# Varying a minibinder against a dinucleotide-binding enzyme

The target is a dinucleotide-binding enzyme from Chloroflexota.

Target sequence: MRIAILGSGSVGSGLARGWSRLGHSVVIGSRAPESERLGDLVAEIGNGVQVTSLTESVVRADVVVLAVPWQAAEESVMVLGDLSGYTLIDATNPFVKGLNIGVNQDESGGELVAEWATGANVVKALNIVDARLLDGRKLDSRQISIPICGDDEDSKQIVIRLTAELGFDTVDAGSLSNSILLENLALLMIRLSMKKNLDNEIGFRVLRD

Starting binder: MLTEEQLEFAREAGRKFAENPEKFSSFVDALDENGIEYEELMDQLKEDIKKKLEEKGLPMPGFDVDLVVLVLFLED

The two are predicted to dock like this:
């Protein structure tokens, strides 16, 4: 597939490494695509990964991934215009002052992204994973479960396939309205990852009979 | 590696954004105009925090670390 990843931080670069290694066509969208740092990053990743502007990155993309900091999310999405027919993976967490959820009780980051991303099929996914695990190289496919949520079944099936290829046990957690649950799970994961007694590459597993 | 003058400018730009957080691009543009790449700033801040945590025997959180570092930087 052709995958546009908005953002080149730890999350975006991890996914770019993982999916390009698996043979997907990856483009990193950036506000400063000409930067020397991004040129070095792309050369290090290899596998034909490209860097373009945000708007150019989504042209002909099959999947778009939102992997910018929450503070940049609205602006980064709004610049793209009409996203009708796109599958949009929301990998963000709406964390603000004090490392708390920064949205109202009756909304979520995922639902706000759906408002900004006109026409897109938004799937909340990959927001609870340590960025160092996102390239899939350290995963056993049976070790870490991730929930996803969204309102479009076809888009959720695409995301299940893409995340399973990285090595995750992907669990459909229902409609996009459950985004607030996934975002609170991410907050719990941050709190756990900061504890002295835990080794740092932690995850959850859904145990089944 | 950023100079002390560049870091001081970045802190002031961050304070202005935190006081009136309308456009993240305005913060990034201010950095760029002063030769500071946002991602390079984040890389250095992550390294600084990692060193402080190691001195206390604490792990560096890997989960959503870029966002955590940004939030802490903006609160300063």
């Amino acid at each position: 597939m052709r995958i546009a990843i908005l953002g080149s931080g730890s999350v975006g670069s991890g996914l770019a490494r993982g999916w390009s290694r698996l043979g997907h066509s990856v483009v990193i969208g950036s506000r400063a695509p000409e930067s020397e740092r991004l040129g070095d990053l792309v050369a290090e990743i290899g596998n034909g990964v490209q860097v373009t502007s945000l708007t150019e990155s989504v042209v002909r993309a099959d999947v778009v991934v939102l992997a910018v900091p929450w503070q940049a999310a609205e602006e980064s999405v709004m610049v793209l215009g009409d996203l009708s027919g796109y599958t949009l993976i929301d990998a963000t967490n709406p964390f603000v002052k004090g490392l708390n959820i920064g949205v109202n009780q009756d909304e979520s980051g995922g639902e706000l992204v759906a408002e900004w991303a006109t026409g897109a099929n938004v799937v909340k996914a990959l927001n609870i994973v340590d960025a160092r695990l996102l390239d899939g190289r350290k995963l056993d496919s049976r070790q870490i479960s991730i929930p996803i949520c969204g309102d479009d079944e076809d888009s959720k099936q695409i995301v299940i396939r893409l995340t399973a290829e990285l090595g995750f046990d992907t669990v459909d957690a229902g409609s996009l309205s459950n985004s607030i649950l996934l975002e609170n799970l991410a907050l719990l994961m941050i709190r756990l990852s900061m504890k002295k007694n835990l080794d740092n590459e932690i995850g959850f597993r859904v145990l089944r009979d | 590696m950023l100079t002390e003058e560049q870091l001081e400018f970045a802190r002031e730009a961050g304070r202005k954004f935190a006081e009136n957080p309308e456009k993240f691009s305005s913060f990034v543009d201010a950095l760029d105009e002063n030769g500071i790449e946002y991602e390079e700033l984040m890389d250095q801040l992550k390294e600084d925090i990692k060193k402080k945590l190691e001195e206390k025997g604490l792990p560096m959180p890997g989960f959503d670390v870029d966002l955590v570092v940004l939030v802490l930087f903006l609160e300063d």

Every structure and outcome here comes from computer prediction, not laboratory measurement.

## Step 1

Q: Binder Glu37 hydrogen-bonds to target Ser35, while binder Glu75 lies against target Lys97 and hydrogen-bonds to the Gly98 backbone. Should Glu37 to Arg plus Glu75 to Met be expected to weaken binding?

A: Yes, predicted binding is worse, so the start remains the parent sequence, the best design so far. Arg37 only grazes target Ala32, Met75 touches target Lys97 and Gly98 without the hydrogen bond, and binder Glu39 loses its salt bridge to target Arg37. Either mutation could be responsible.

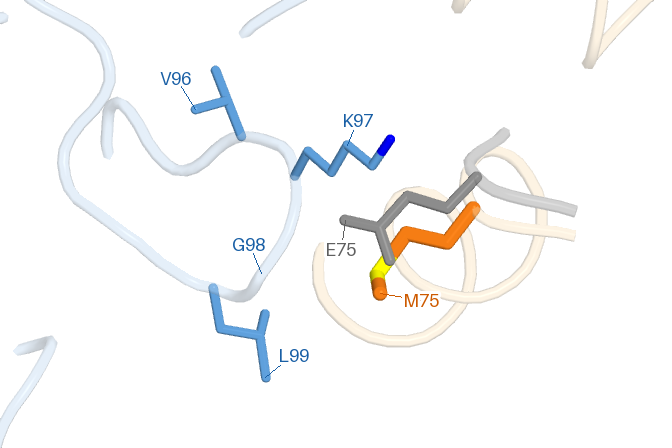
Glu75 to Met, with the old side chain gray, the new one orange, and target Val96, Lys97, Gly98 and Leu99 blue. In every panel, a dashed line is a polar contact in that particular model; the text goes by what most predictions agree on, which may be fewer bonds.

## Step 2

Q: Binder Asp66, in helix 4, touches target Gly9 and hydrogen-bonds to the Ser10 backbone. Is the Asp66 to Glu variant predicted to bind worse?

A: No, about equally, and Asp66 stays. The longer glutamate adds a hydrogen bond to the target's Ser10 side chain, a gain perhaps offset by contacts lost elsewhere.

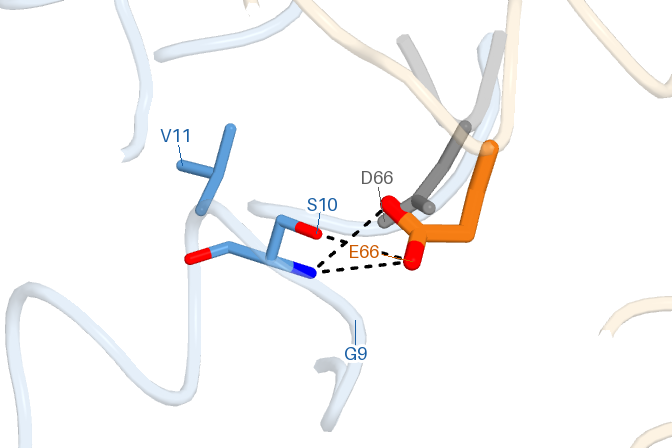
Asp66 to Glu beside target Gly9, Ser10 and Val11.

## Step 3

Q: Binder Glu39, in helix 3, forms a salt bridge with target Arg37. If I introduce Glu39 to Trp, does predicted binding go down?

A: No, it goes up, and Trp39 joins the parent sequence. Its ring rests on target Gly9 and Arg37. Broad packing apparently outweighs the salt bridges to that arginine, which binder positions 39 and 43 both lose.

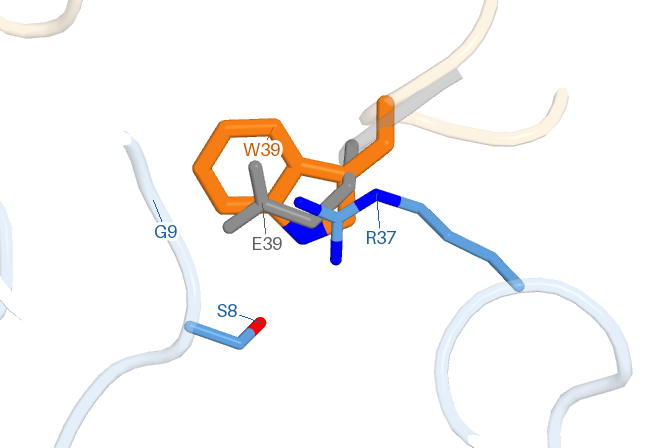
Glu39 to Trp beside target Ser8, Gly9 and Arg37.

## Step 4

Q: Binder Gly62, in a loop, shares a backbone hydrogen bond with target Ala131. Does Gly62 to Asn tighten modelled binding?

A: No, it is essentially unchanged, so Gly62 stays. Asn62 trades that bond for contact with target Arg132, possibly an even exchange.

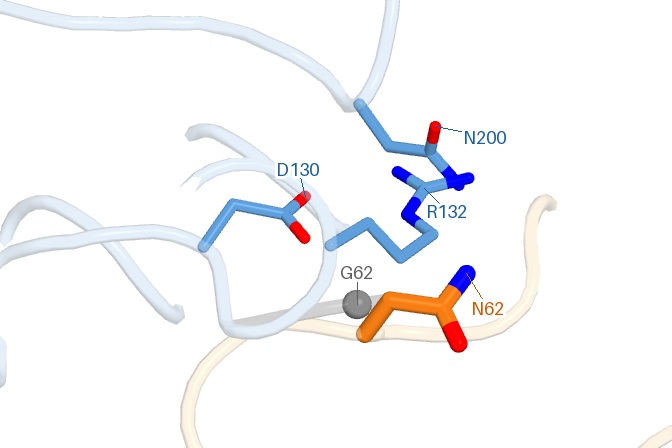
Gly62 to Asn near target Asp130, Arg132 and Asn200.

## Step 5

Q: Binder Lys23 brushes target Glu75, while the binder's own Glu75 meets target Lys97 and Gly98. Should we expect Lys23 to Arg plus Glu75 to Gln to bind worse than the parent sequence?

A: No, the prediction is about the same, and neither is kept. Arg23 remains peripheral, and Gln75 leaves target Lys97 but still hydrogen-bonds to Gly98. That bond may matter more than the negative charge.

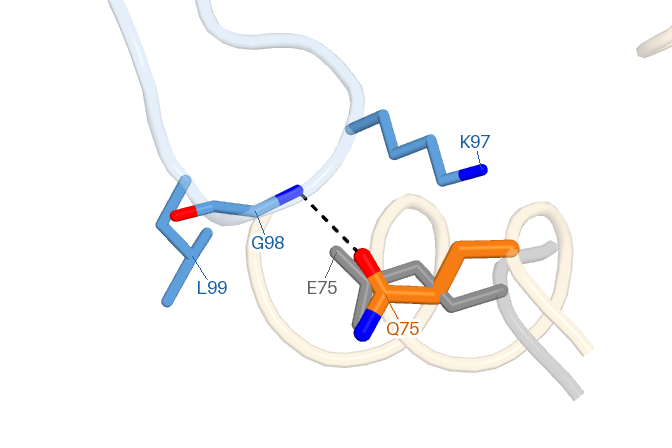
Glu75 to Gln beside target Lys97, Gly98 and Leu99.

## Step 6

Q: Binder Phe24, in helix 2, sits against target Gln71 and Ala72, its backbone bonded to target Glu75. Is Phe24 to Leu going to worsen predicted binding?

A: Yes, by a large margin, so Phe24 stays. Leu24 has the same partners, so the contacts alone do not explain the drop. A flat ring may cover this surface better than a smaller, branched side chain.

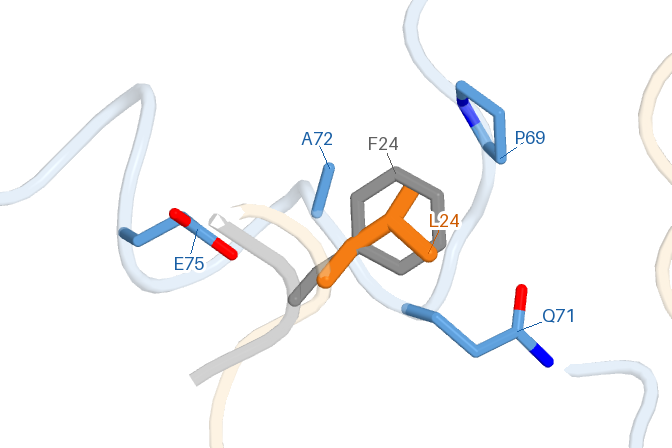
Phe24 to Leu near target Pro69, Gln71, Ala72 and Glu75.

## Step 7

Q: Binder Leu72, in helix 4, only just reaches target Leu99. If I introduce Leu72 to Val, does computed binding fall?

A: Yes, it drops, and Leu72 is retained. Val72 makes no consistent target contact. Valine also favors helices less than leucine does, which might unsettle this one.

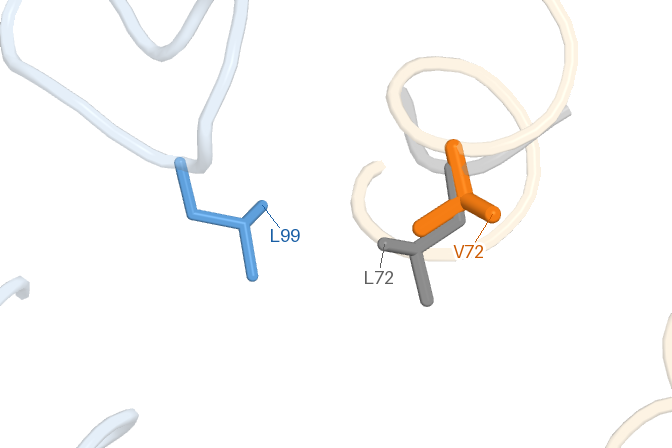
Leu72 to Val near target Leu99.

## Step 8

Q: Binder Pro61, in a loop, rests on target Met194. Is the Pro61 to Ala variant predicted to bind more tightly than the parent sequence?

A: No, predicted binding is weaker, so Pro61 stays. Alanine still touches target Met194, suggesting that proline contributes through its ring shape or by stiffening the loop.

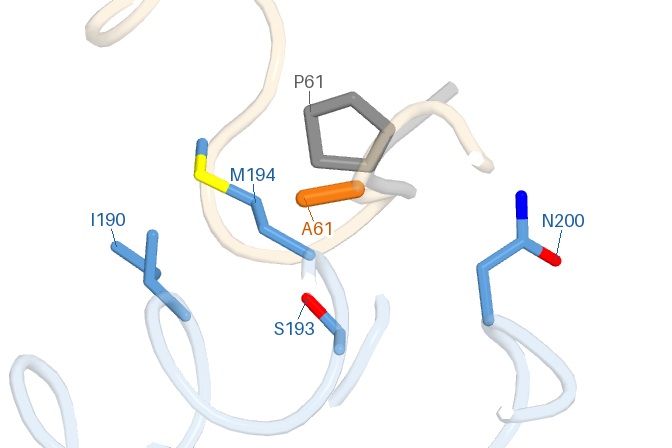
Pro61 to Ala near target Ile190, Ser193, Met194 and Asn200.

## Step 9

Q: Binder Leu67, in helix 4, contacts target Pro69, Asn93 and Phe95. Should Leu67 to Asn be expected to weaken binding?

A: No, it is predicted to bind better, and Asn67 is carried forward. It touches target Pro69 and Trp70 and hydrogen-bonds to the backbones of Trp70 and Asn93. Its amide probably satisfies polar groups that leucine can only cover.

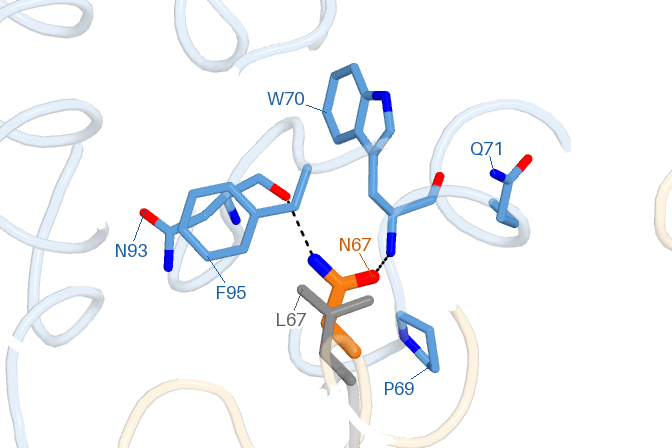
Leu67 to Asn among target Pro69, Trp70, Asn93 and Phe95.

## Step 10

Q: Binder Phe24 still lies against target Gln71 and Ala72. Is the Phe24 to Tyr variant going to bind worse in the model?

A: Yes, modelled binding is worse, and Phe24 stays. Tyr24 keeps both partners and makes a backbone hydrogen bond to target Glu75, while binder Asp64 loses touch with target Phe95. The added hydroxyl may be awkward in a site that fits phenylalanine closely.

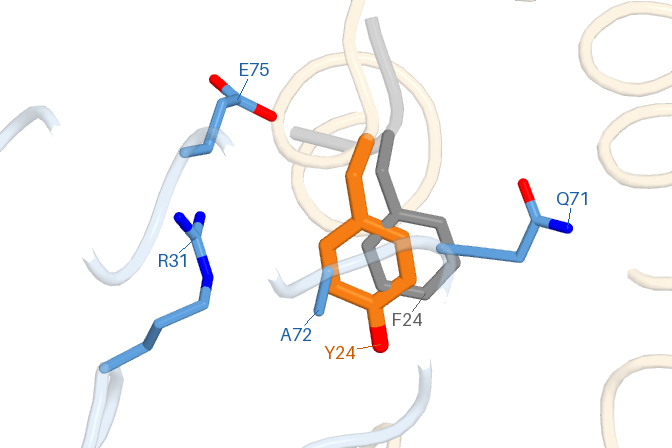
Phe24 to Tyr near target Arg31, Gln71, Ala72 and Glu75.

## Step 11

Q: Binder Ser25, in helix 2, hydrogen-bonds to target Glu75 through both backbone and side chain. If I introduce Ser25 to Asn, does predicted binding go down?

A: Yes, it drops, so Ser25 remains. Asn25 keeps the backbone bond, but its side chain merely touches the glutamate. Serine's short hydroxyl seems better placed to bond with that carboxylate.

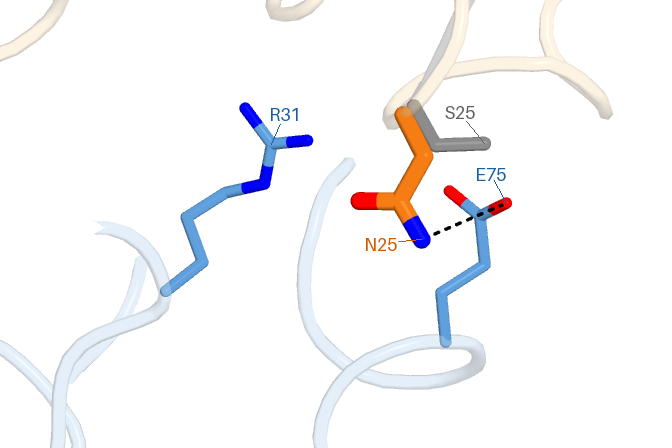
Ser25 to Asn beside target Arg31 and Glu75.

## Step 12

Q: Binder Asn67 bridges the backbones of target Trp70 and Asn93. Does Asn67 to Ser give tighter computed binding?

A: No, it is weaker, and Asn67 stays. Ser67 loses both hydrogen bonds and only skims target Pro69, Trp70 and Phe95. The position appears to need reach as well as polarity.

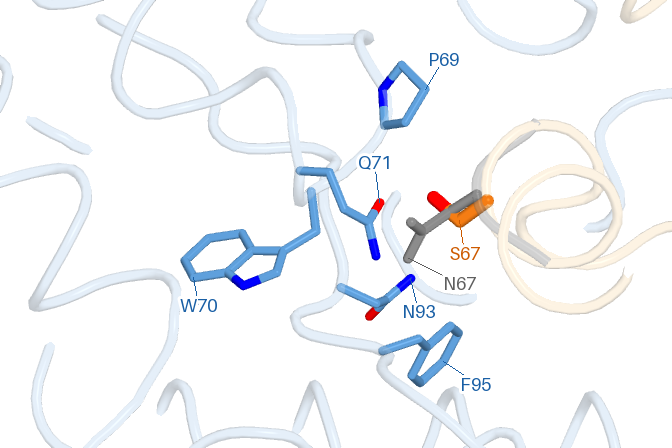
Asn67 to Ser among target Pro69, Trp70, Asn93 and Phe95.

## Step 13

Q: Binder Trp39 now covers target Gly7, Gly9, Arg37 and Pro69. Binder Phe63, in a loop, occupies a largely hydrophobic target patch including Ile128, Val129, Met189 and Ile190. Should we expect Trp39 to Tyr plus Phe63 to Lys to bind worse?

A: Yes, predicted binding is far worse, and neither is kept. Tyr39 touches only target Ser8 and Gly9, while Lys63 stays in the patch and hydrogen-bonds to the target's Ile202 backbone. The smaller ring or a buried charge could each be costly, but this step cannot separate them.

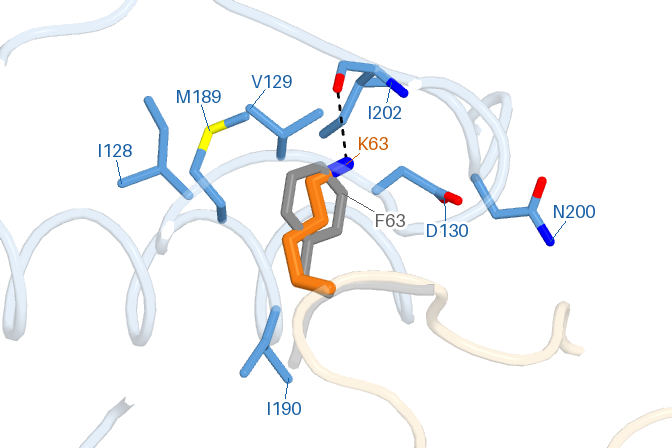
Phe63 to Lys among target Ile128, Val129, Met189, Ile190 and Ile202.

## Step 14

Q: Binder Leu70, in helix 4, leans on target Pro69 and Gln71. Is the Leu70 to Pro variant predicted to bind worse?

A: Yes, far worse, so Leu70 stays. Pro70 has no lasting target contact. Lacking a backbone amide hydrogen, it probably also distorts a helix that carries several interface residues.

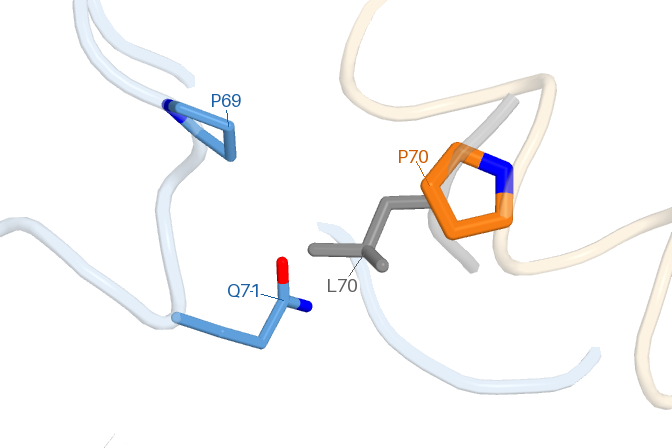
Leu70 to Pro near target Pro69 and Gln71.

## Step 15

Q: Binder Phe63 fills its hydrophobic patch, and binder Glu75 meets target Lys97 and Gly98. If I introduce Phe63 to Gly with Glu75 to Gln, does modelled binding go down?

A: No, it holds steady, and the parent sequence is unchanged. Gln75 keeps both partners. Gly63 gives up the ring's packing but makes backbone hydrogen bonds to target Asp130 and Ala131, and its neighbors shift their contacts. A rearranged loop may compensate for the missing ring.

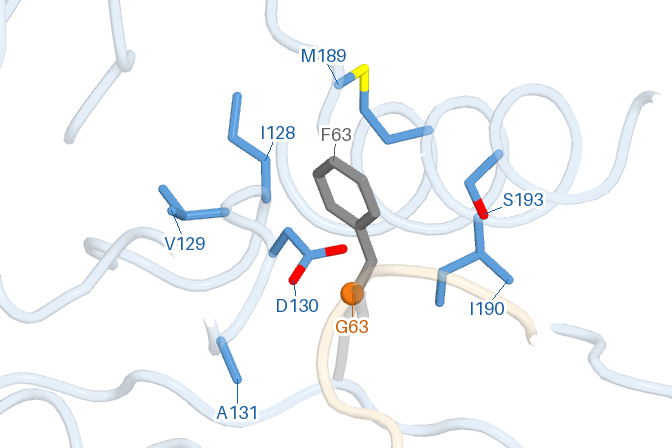
Phe63 to Gly near target Ile128, Asp130, Ala131 and Ile190.

## Step 16

Q: Binder Asp66 touches target Gly9 and Ser10 and hydrogen-bonds to the Ser10 and Val11 backbones. Binder Val69, also in helix 4, has no regular target contact. Does Asp66 to Glu plus Val69 to Ala tighten predicted binding?

A: Yes, it is tighter, and both are kept. Glu66 bonds to the backbone and side chain of target Ser10, while Ala69 stays off the target. Alanine may steady the helix, but Glu66 alone is tested only in an earlier parent sequence, where it is neutral, so neither mutation can claim the credit.

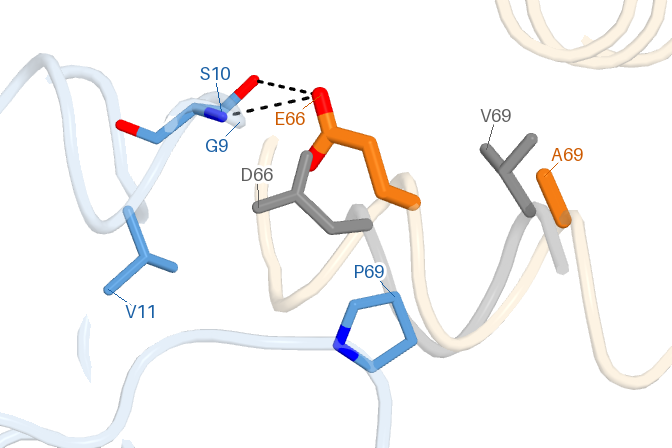
Asp66 to Glu and Val69 to Ala with target Gly9, Ser10, Val11 and Pro69.

## What the target wants

The best design carries Glu39 to Trp, Asp66 to Glu, Leu67 to Asn and Val69 to Ala. It is predicted to bind far better than the start, with a confidently modelled interface.

Final binder: MLTEEQLEFAREAGRKFAENPEKFSSFVDALDENGIEYWELMDQLKEDIKKKLEEKGLPMPGFDVENVALVLFLED

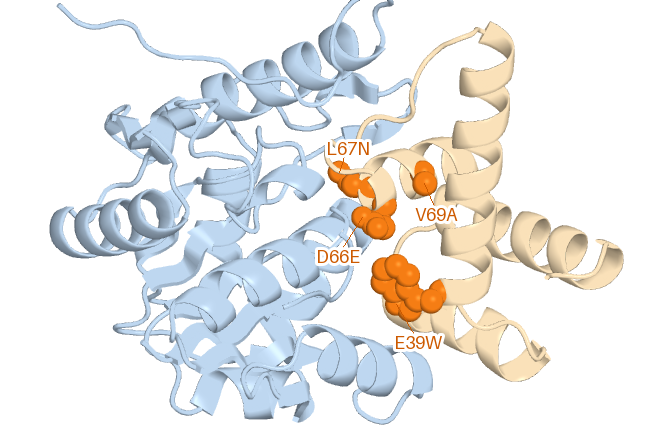
The final complex, with the target pale blue, the binder pale orange and side chains that differ from the start as orange spheres.

For packing, the predictions favor binder Phe24 on target Gln71 and Ala72, Trp39 across target Gly9 and Arg37, Leu70 on target Pro69 and Gln71, and Pro61 on target Met194. They favor polar side chains of suitable length elsewhere: binder Ser25 for target Glu75, Asn67 for the target's Trp70 and Asn93 backbones, and an acid at 66 for target Ser10. Binder position 75 appears to accept glutamate or glutamine, both of which bond to target Gly98.

The predictions disfavor leucine or tyrosine at binder position 24, asparagine at 25, alanine at 61, serine at 67, and poorer helix formers such as proline at 70 or valine at 72. Binder Phe63 seems replaceable despite its extensive packing, though a charge in that hydrophobic patch remains suspect.